The binder covered a mostly helical surface of its target, the transcriptional regulator SbtR-like C-terminal domain-containing protein from Streptomyces sp. TS71-3. The surface combined greasy side chains with charged ones of both signs, and short loops bordered it. The binder was a 65-residue miniprotein that met the target with two helices. Structures and binding outcomes alike were computed by a structure prediction model that scored the interface; nothing was measured.

Target sequence: MPLESGADAAGHHGVGGDALRGPAPARLHRNELAAVCDAVPPLLAELPPLDATRTWMHRFIDYMTTKIGMADALRLVIASGGDPYAQSRDLLDAAIERLLDAGVATGEYRTGVLPDDVLIGLSGIALAAGEPSQRAQAGRLIDLMLDGLRHRSQA

Starting binder sequence: MKTVEERVEEAIEEYEDLVELAVEQAERILEETGDPREARNSLVYLLALIKNIFAATLREIRESA

Backbone model:
Amino acid sequence: MPLESGADAAGHHGVGGDALRGPAPARLHRNELAAVCDAVPPLLAELPPLDATRTWMHRFIDYMTTKIGMADALRLVIASGGDPYAQSRDLLDAAIERLLDAGVATGEYRTGVLPDDVLIGLSGIALAAGEPSQRAQAGRLIDLMLDGLRHRSQA
Amino acid sequence: MKTVEERVEEAIEEYEDLVELAVEQAERILEETGDPREARNSLVYLLALIKNIFAATLREIRESA
Repeated sequence: MPLESGADAAGHHGVGGDALRGPAPARLHRNELAAVCDAVPPLLAELPPLDATRTWMHRFIDYMTTKIGMADALRLVIASGGDPYAQSRDLLDAAIERLLDAGVATGEYRTGVLPDDVLIGLSGIALAAGEPSQRAQAGRLIDLMLDGLRHRSQA
Repeated sequence: MKTVEERVEEAIEEYEDLVELAVEQAERILEETGDPREARNSLVYLLALIKNIFAATLREIRESA
């Protein structure tokens, strides 16, 4: 397929607020967030659930802490009446649920962990320890969270 | 040609605008759902993104100065 619109970098971006033009926010699920979430199946195919979860949590922290270009996407979604948290939450909770389900199936993870609690915990890590100089700290916090996911068969 | 000071000022304005939008979104969620936990979770998630966008922008300005 050739270029779908001649309105790429040089184009006349339509008019702001024109609801009839099809939504730029609809393409946000095809964004880097979708790539983060789409990484879960191949990680689970290649790694045991604990290793897949650890790797994915690090990729999610990278997504939350290194996306300079995200400002325009956030602005556009909110300005169009969208809800960037709800859209992100739905995708991220589904990805987290797949990771949790995999570890429960192998007996490595406790049952009953809510995906939304994991998401908010990771968001907290990204907020508190998101600087490059804090990356080792973020990793240690991820490891603490992973310890909390583990099945407590010895208790 | 933008100075370092002008670039920093632009980054601060972007940060302030995004925070205002995030607060407005949390208020809308509270109004529409009546659920203060969902509004708070939205705000926490967006502030994590916004704070890190701002910090990364400042680092890039410093490294290119």

In the starting model, helix 1 of the binder ran beside Ala71, Arg75 and Ile78 of the target. Glu14 formed a salt bridge with Arg75, and Gln25 hydrogen-bonded to Asp83 and to the backbone of Gly82. Helix 2 made the larger share of the contacts. Its Tyr45 sat among target residues Met64, Tyr85, Ser88 and Leu92, Leu46 rested on Pro84, and Ile53 covered Met70 and Ala71. Near the far end of that helix, Lys51 and Arg59 both paired with target Glu131. This starting binder was the first baseline; each design below was compared with the best one so far.

The first design carried p.Arg28Lys + p.Ala55Phe. Arg28, on helix 1, had only grazed target Ile78, and Ala55, on helix 2, had only grazed Glu131. The p.Arg28Lys + p.Ala55Phe variant was predicted to bind the target better, and it became the baseline. Lys28 now hydrogen-bonded to the backbone of Gly81, and Phe55 lay against Glu131. Two marginal contacts had thus become firmer ones, which probably helped, although the design did not show how much each change contributed.

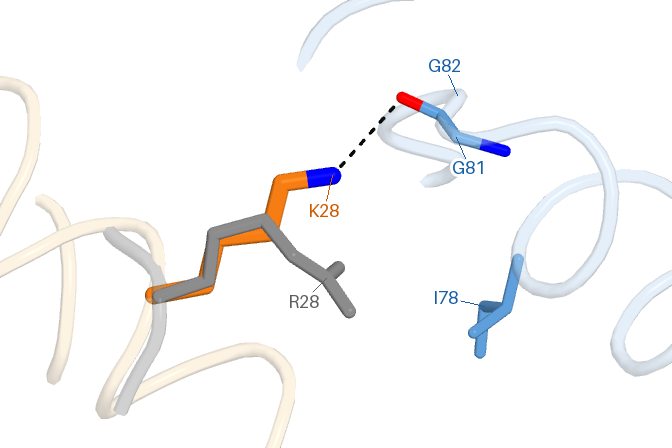
Close-up of p.Arg28Lys near target residues Ile78, Gly81 and Gly82, with the old side chain in gray, the new one in orange and the target's residues in blue. Only one of the repeated predictions is pictured each time, with dashes for its possible hydrogen bonds; the text counts only contacts that most of the models share.

The next design carried p.Tyr15Phe + p.Asp17Glu, both on helix 1. Tyr15 had made no steady contact with the target, and Asp17 had just touched Arg75. From what the model said, the pair likely enhanced binding, and it was carried forward. Phe15 still made no steady contact, whereas Glu17 lay along Arg75 and formed a salt bridge with it. Glutamate has the same charge as aspartate on a longer side chain, so better reach toward Arg75 was a plausible reason. A contribution from Phe15 could not be excluded.

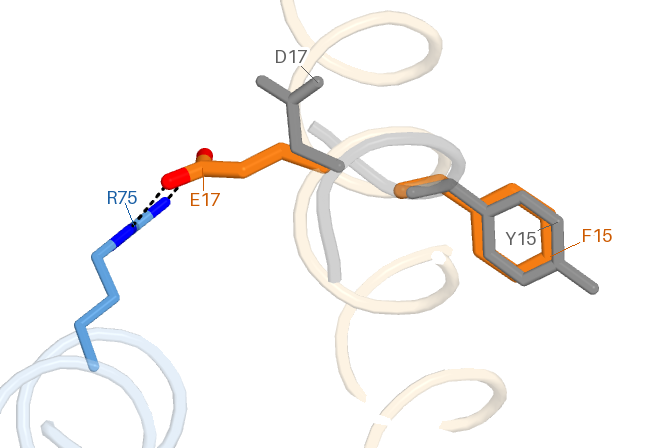
Close-up of p.Tyr15Phe + p.Asp17Glu, with target residue Arg75 drawn.

Two positions on helix 2 were then changed together, p.Ala48Gln + p.Arg59Trp. Ala48 had rested on target Ala126 and Leu127, while Arg59 had formed a salt bridge with Glu131 and lain against Pro132. Carrying both changes, the modelled complex appeared far less stable than the baseline, which was kept. The binder also settled into a different pose, in which Gln48 still touched Leu127 but Trp59 had no steady contact. Tryptophan carries no charge to pair with Glu131, a likely part of the loss, but the two changes could not be judged separately.

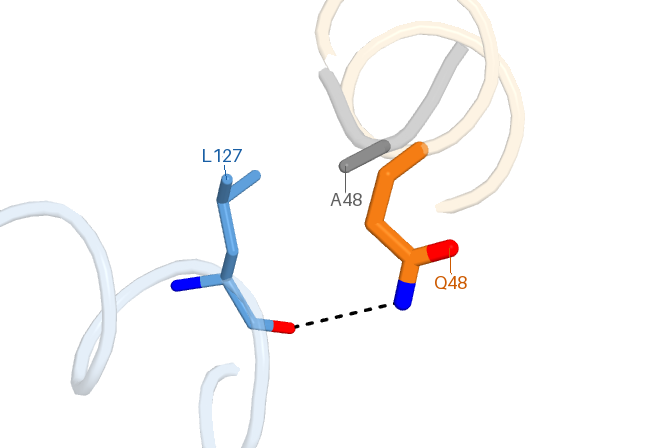
Close-up of p.Ala48Gln near target residue Leu127, with the old binder laid onto the new pose.

The following design had a single change, p.Ser42Phe. Ser42, on helix 2, had lain against target Tyr85. According to the prediction, this variant bound the target worse than the baseline, and it was set aside. Phe42 still lay against Tyr85, and nearby Asn41, Val44 and Tyr45 picked up contacts with Asp116, Ile120 and Phe60 respectively. In exchange, the Glu14 salt bridge with Arg75 and the hydrogen bonds from Lys28 to the backbone of Gly81 and from Tyr45 to Ser88 disappeared. The bulk of the phenylalanine ring may have disturbed these polar contacts.

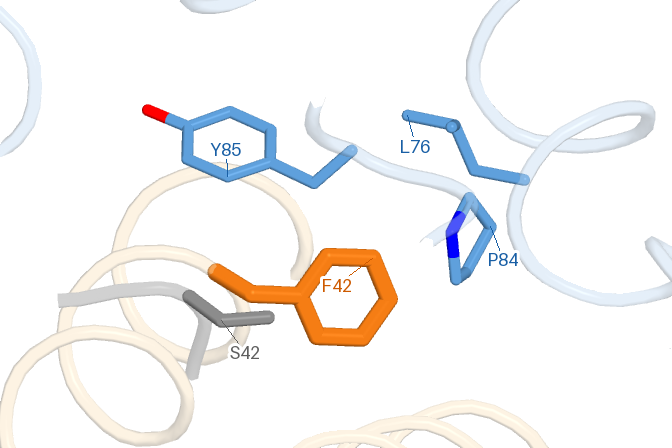
Close-up of p.Ser42Phe, with target residues Leu76, Pro84 and Tyr85 drawn.

Next came p.Arg40Ala + p.Asn52Trp, again on helix 2. Arg40 had no steady target contact, while Asn52 had lain against Thr65 and hydrogen-bonded to its backbone. The set was predicted to underperform the baseline, which stayed in place. Ala40 touched nothing, as Arg40 had. Trp52 covered Thr65, Gly130 and Glu131 and hydrogen-bonded to the backbone of Ala126, but the salt bridge from Lys51 to Glu131 was lost. The broader contact of Trp52 therefore did not translate into a better prediction; its bulk may have been poorly tolerated, though two changes were in play.

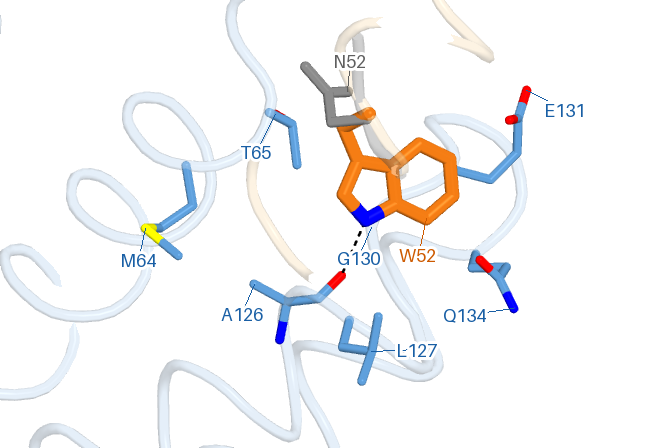
Close-up of p.Asn52Trp, with target residues Met64, Thr65, Ala126, Leu127, Gly130, Glu131 and Gln134 drawn.

The design that followed tested p.Val44Thr. Val44, on helix 2, had only brushed against target Ser123. The p.Val44Thr variant was predicted to bring no gain and no loss, and the baseline kept its valine. Thr44 made no steady contact, Glu38 came to rest on Tyr85, and Lys51 again lost its salt bridge with Glu131. Valine and threonine are similar in size, and the side chain had little contact to lose, which probably explains the small effect.

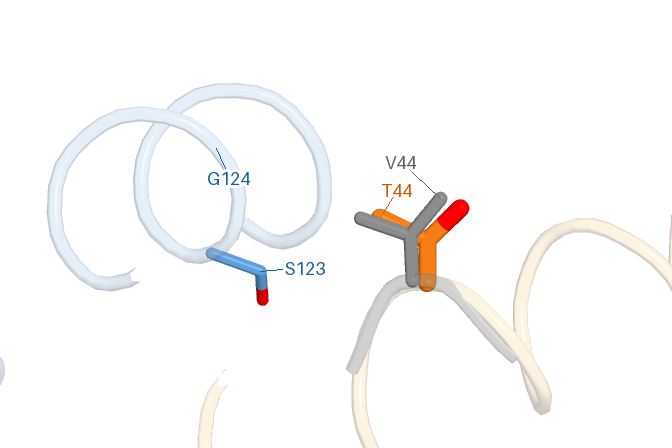
Close-up of p.Val44Thr, with target residues Ser123 and Gly124 drawn.

In another design p.Arg40Ala was made alone, replacing a helix 2 side chain that had no steady contact with the target. From what the model said, the change likely enhanced binding, and it entered the baseline. The contacts did not explain why: Ala40 touched nothing, and the only listed difference was the loss of the Lys51 salt bridge with Glu131. The result did clarify the earlier pair. Both designs had been built on the same baseline and differed only at position 52, so the poorer prediction there could be assigned to Trp52.

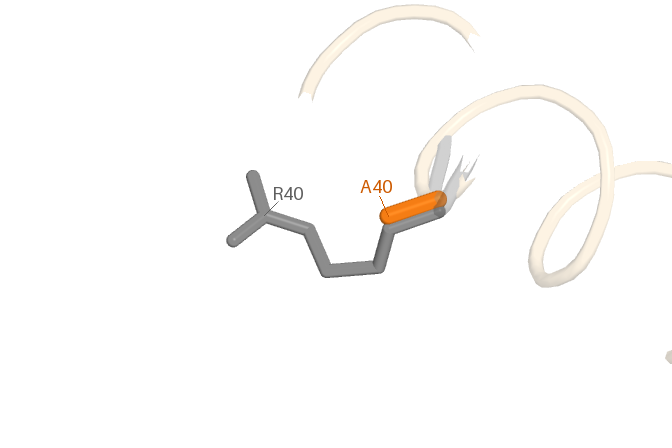
Close-up of p.Arg40Ala, where no target residue was close enough to be drawn.

Position 47 was examined next with p.Leu47His. Leu47, on helix 2, had made only slight contact with target Leu127. Carrying histidine there, the modelled complex appeared far less stable than the baseline, and the leucine was retained. The model gave no reliable placement for the variant, so its new contacts could not be read. A polar ring is a poor replacement for a greasy leucine, which may be the cause, but such slight contact with the target did not account for so large a loss.

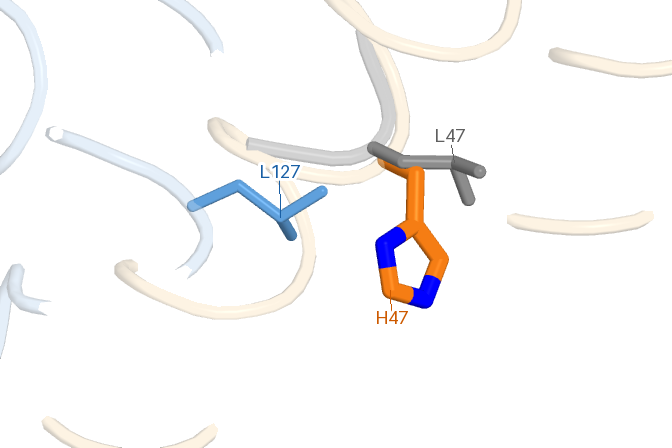
Close-up of p.Leu47His near target residue Leu127, with the variant laid onto the earlier design's pose.

The p.Gln25Ile + p.Glu60Asp design altered both helices. Gln25, on helix 1, had hydrogen-bonded to the backbone of Gly82, and Glu60, on helix 2, had lain along Lys67 and formed a salt bridge with it. According to the prediction, this variant bound the target worse than the baseline and was not kept. Ile25 rested on Ile78 and Pro84, and Asp60 preserved the salt bridge but not the packing along Lys67. Asn41 and Tyr45 gained hydrogen bonds to Asp116 and Tyr63. Isoleucine's side chain cannot hydrogen-bond, so losing the link to Gly82 was a likely cost, although the shorter acid at position 60 may have contributed.

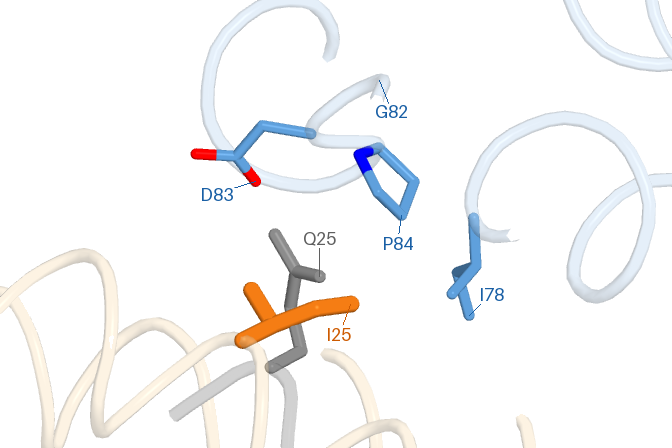
Close-up of p.Gln25Ile, with target residues Ile78, Gly82, Asp83 and Pro84 drawn.

Position 52 was then revisited with p.Asn52Leu alone. In this baseline Asn52 lay against Thr65 and hydrogen-bonded to the backbone of Ala126. The change was predicted to underperform the baseline, and asparagine stayed. Leu52 touched more of the target, namely Met64, Thr65, Gly130 and Glu131, but made no hydrogen bond. That loss may have mattered here, yet Trp52 had kept a bond to Ala126 and was also predicted to be worse. What the two replacements shared was a larger, greasier side chain than asparagine, the more consistent explanation.

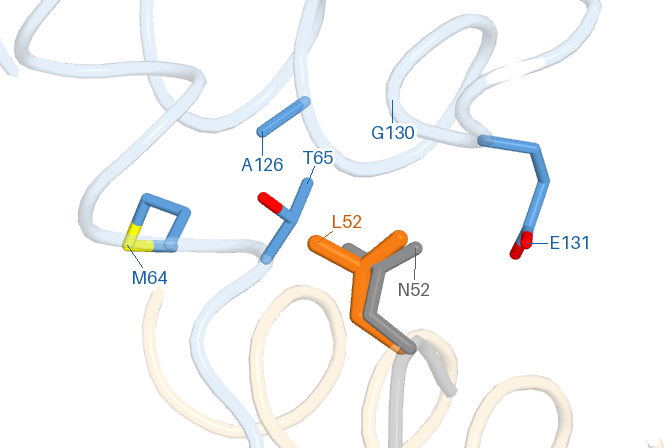
Close-up of p.Asn52Leu, with target residues Met64, Thr65, Ala126, Gly130 and Glu131 drawn.

Another design combined p.Leu47Asn + p.Lys51Trp on helix 2. Leu47 had skimmed Leu127, while Lys51 had lain against Leu127 and hydrogen-bonded to its backbone. The p.Leu47Asn + p.Lys51Trp variant was predicted to bind the target far worse and was dropped. Asn47 still skimmed Leu127, and Trp51 still lay against it, but the hydrogen bond was gone. Elsewhere, Glu60 no longer lay on Lys67 and Ala48 moved from Ala126 to Ser123. The loss of lysine's polar contact probably hurt, but asparagine at the sensitive position 47 could have done as much.

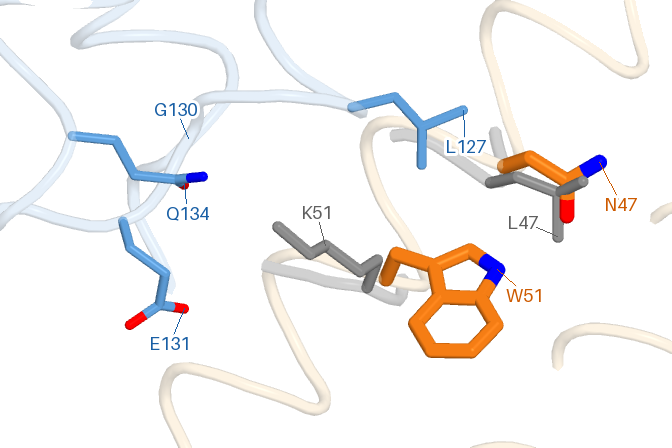
Close-up of p.Leu47Asn + p.Lys51Trp, with target residues Leu127, Gly130, Glu131 and Gln134 drawn.

The p.Lys28Arg + p.Phe55Ala design restored the starting residues at two positions. Lys28 had been hydrogen-bonding to the backbone of Gly81, and Phe55 had been lying against Glu131. From what the model said, the reversal likely diminished binding by a wide margin, and the baseline was unchanged. No dependable pose was obtained, so the contacts gave no direct explanation. The result agreed with the first design in favoring lysine and phenylalanine as a pair, again without separating them.

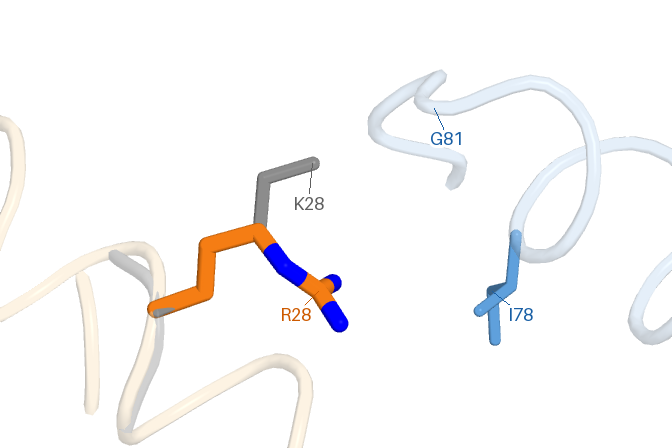
Close-up of p.Lys28Arg near target residues Ile78 and Gly81, with the variant laid onto the earlier design's pose.

Helix 2 was changed again with p.Leu46Ser + p.Lys51Tyr. Leu46 had rested on Pro84, and Lys51 had held its hydrogen bond and packing at Leu127. Carrying both changes, the modelled complex appeared far less stable than the baseline, which was retained. Ser46 hardly reached Pro84, and Tyr51 lay against Leu127 without the hydrogen bond, while Ser42 gained one to Asp83. Serine is smaller and more polar than leucine, so a weakened greasy contact was one likely cause and the altered position 51 another.

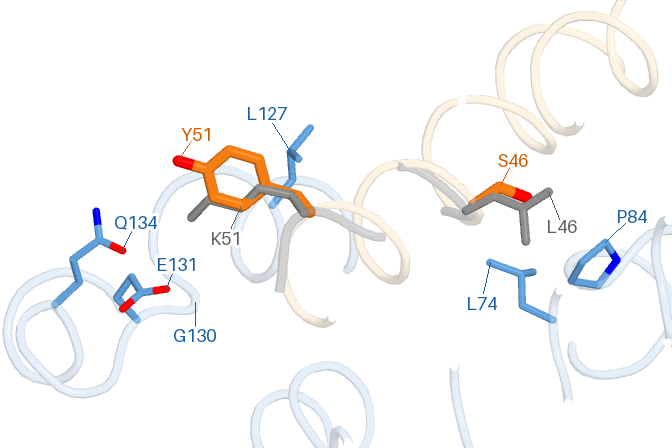
Close-up of p.Leu46Ser + p.Lys51Tyr, with target residues Leu74, Pro84, Leu127, Gly130, Glu131 and Gln134 drawn.

The p.Leu47Ala + p.Arg59Lys design touched two positions already met. Leu47 had made its slight contact with Leu127, and Arg59 had paired with Glu131 and covered Pro132. According to the prediction, this variant bound the target far worse than the baseline, so neither change was adopted. The pose was too uncertain to show new contacts. Lysine keeps arginine's positive charge, so charge alone may not have sufficed at position 59; equally, alanine may have been too small at position 47.

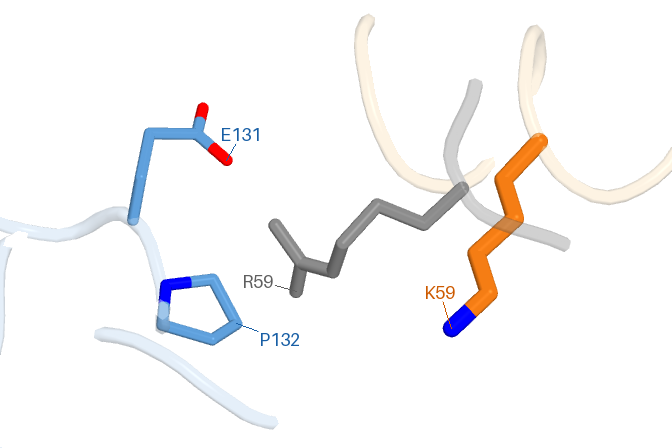
Close-up of p.Arg59Lys, with target residues Glu131 and Pro132 drawn.

Phenylalanine returned at position 42 in p.Ser42Phe + p.Arg59Tyr. Ser42 had lain against Tyr85, and Arg59 had held its salt bridge with Glu131 and its contact with Pro132. The set was predicted to underperform the baseline by a wide margin and was rejected. Phe42 lay against Asp83 and Tyr85, but Tyr59 had no steady contact, and the hydrogen bonds of Gln25 and Lys28 to the backbones of Gly82 and Gly81 were lost. Tyrosine lacks the positive charge that had paired with Glu131, a probable cost on top of the one already predicted for Phe42 alone.

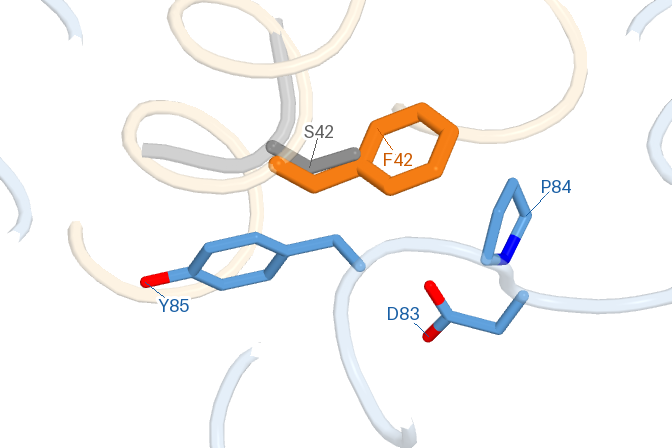
Close-up of p.Ser42Phe, with target residues Asp83, Pro84 and Tyr85 drawn.

A further design carried p.Glu14Asp on helix 1, where Glu14 had formed a salt bridge with Arg75. The p.Glu14Asp variant was predicted to bind the target far worse, and glutamate was kept. The model reached no trustworthy pose, so the fate of the salt bridge could not be seen. Aspartate has the same charge on a shorter side chain, so insufficient reach was the likeliest reason.

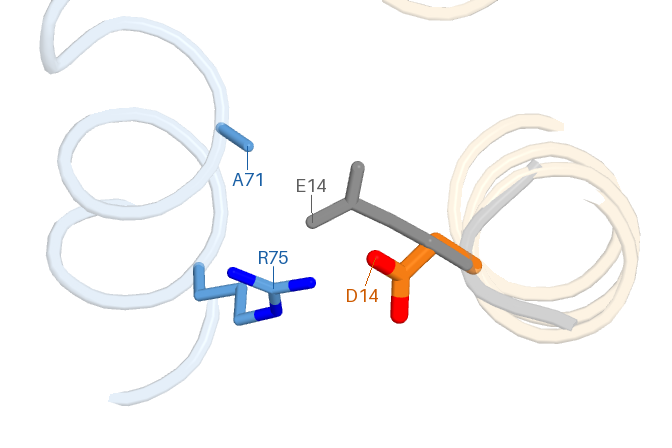
Close-up of p.Glu14Asp near target residues Ala71 and Arg75, with the variant laid onto the earlier design's pose.

No later design displaced the baseline set by p.Arg40Ala, which was therefore the overall best. It differed from the starting binder by p.Tyr15Phe + p.Asp17Glu + p.Arg28Lys + p.Arg40Ala + p.Ala55Phe, and it was predicted to bind far better than that binder.

Final binder sequence: MKTVEERVEEAIEEFEELVELAVEQAEKILEETGDPREAANSLVYLLALIKNIFFATLREIRESA

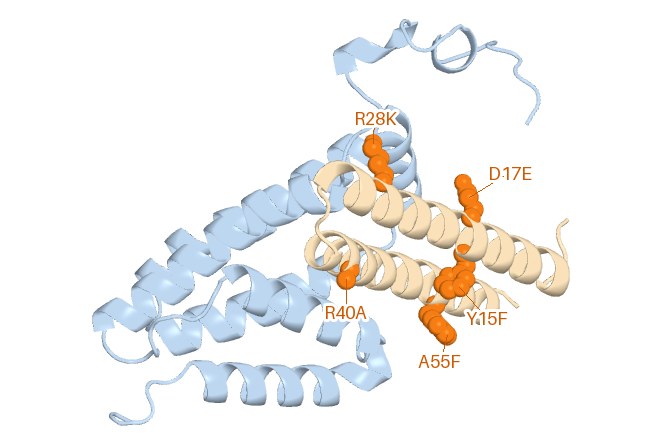
The whole final complex, with the target in pale blue, the binder in pale orange and the side chains that differ from the start shown as orange spheres.

Taken together, the predictions favored a binder that matched each part of this surface with a different kind of side chain. Toward target Arg75, they favored long acids: glutamate at position 14, where aspartate alone was costly, and probably at 17, where it arrived with another change. Beside the glycine loop, polar side chains able to hydrogen-bond to the backbone, Gln25 and Lys28, appeared useful, though both were tested only in pairs.

On helix 2, the greasy contacts of Leu46 with Pro84 and of Ile53 with Met70 and Ala71 formed part of the final interface; serine at 46 accompanied a large loss, while Ile53 was never varied. Leucine was also favored at 47, despite its slight target contact. Small or modest polar residues suited positions 42 and 52, where larger greasy ones were predicted to be worse even when they touched more of the target. Near Leu127 and Glu131, the predictions favored Lys51 and Arg59. Every design that replaced either was far worse, but always alongside another change, so their individual weight remained unsettled. Phe55 beside Glu131 was supported only together with Lys28.

The changes to avoid were therefore shortened acids facing Arg75, bulky greasy side chains at 42 and 52, and, more tentatively, aromatic residues in place of Lys51 or Arg59. Positions without steady target contact still deserved testing: alanine at 40 was predicted to help for reasons the contacts did not reveal, whereas threonine at 44 made no difference.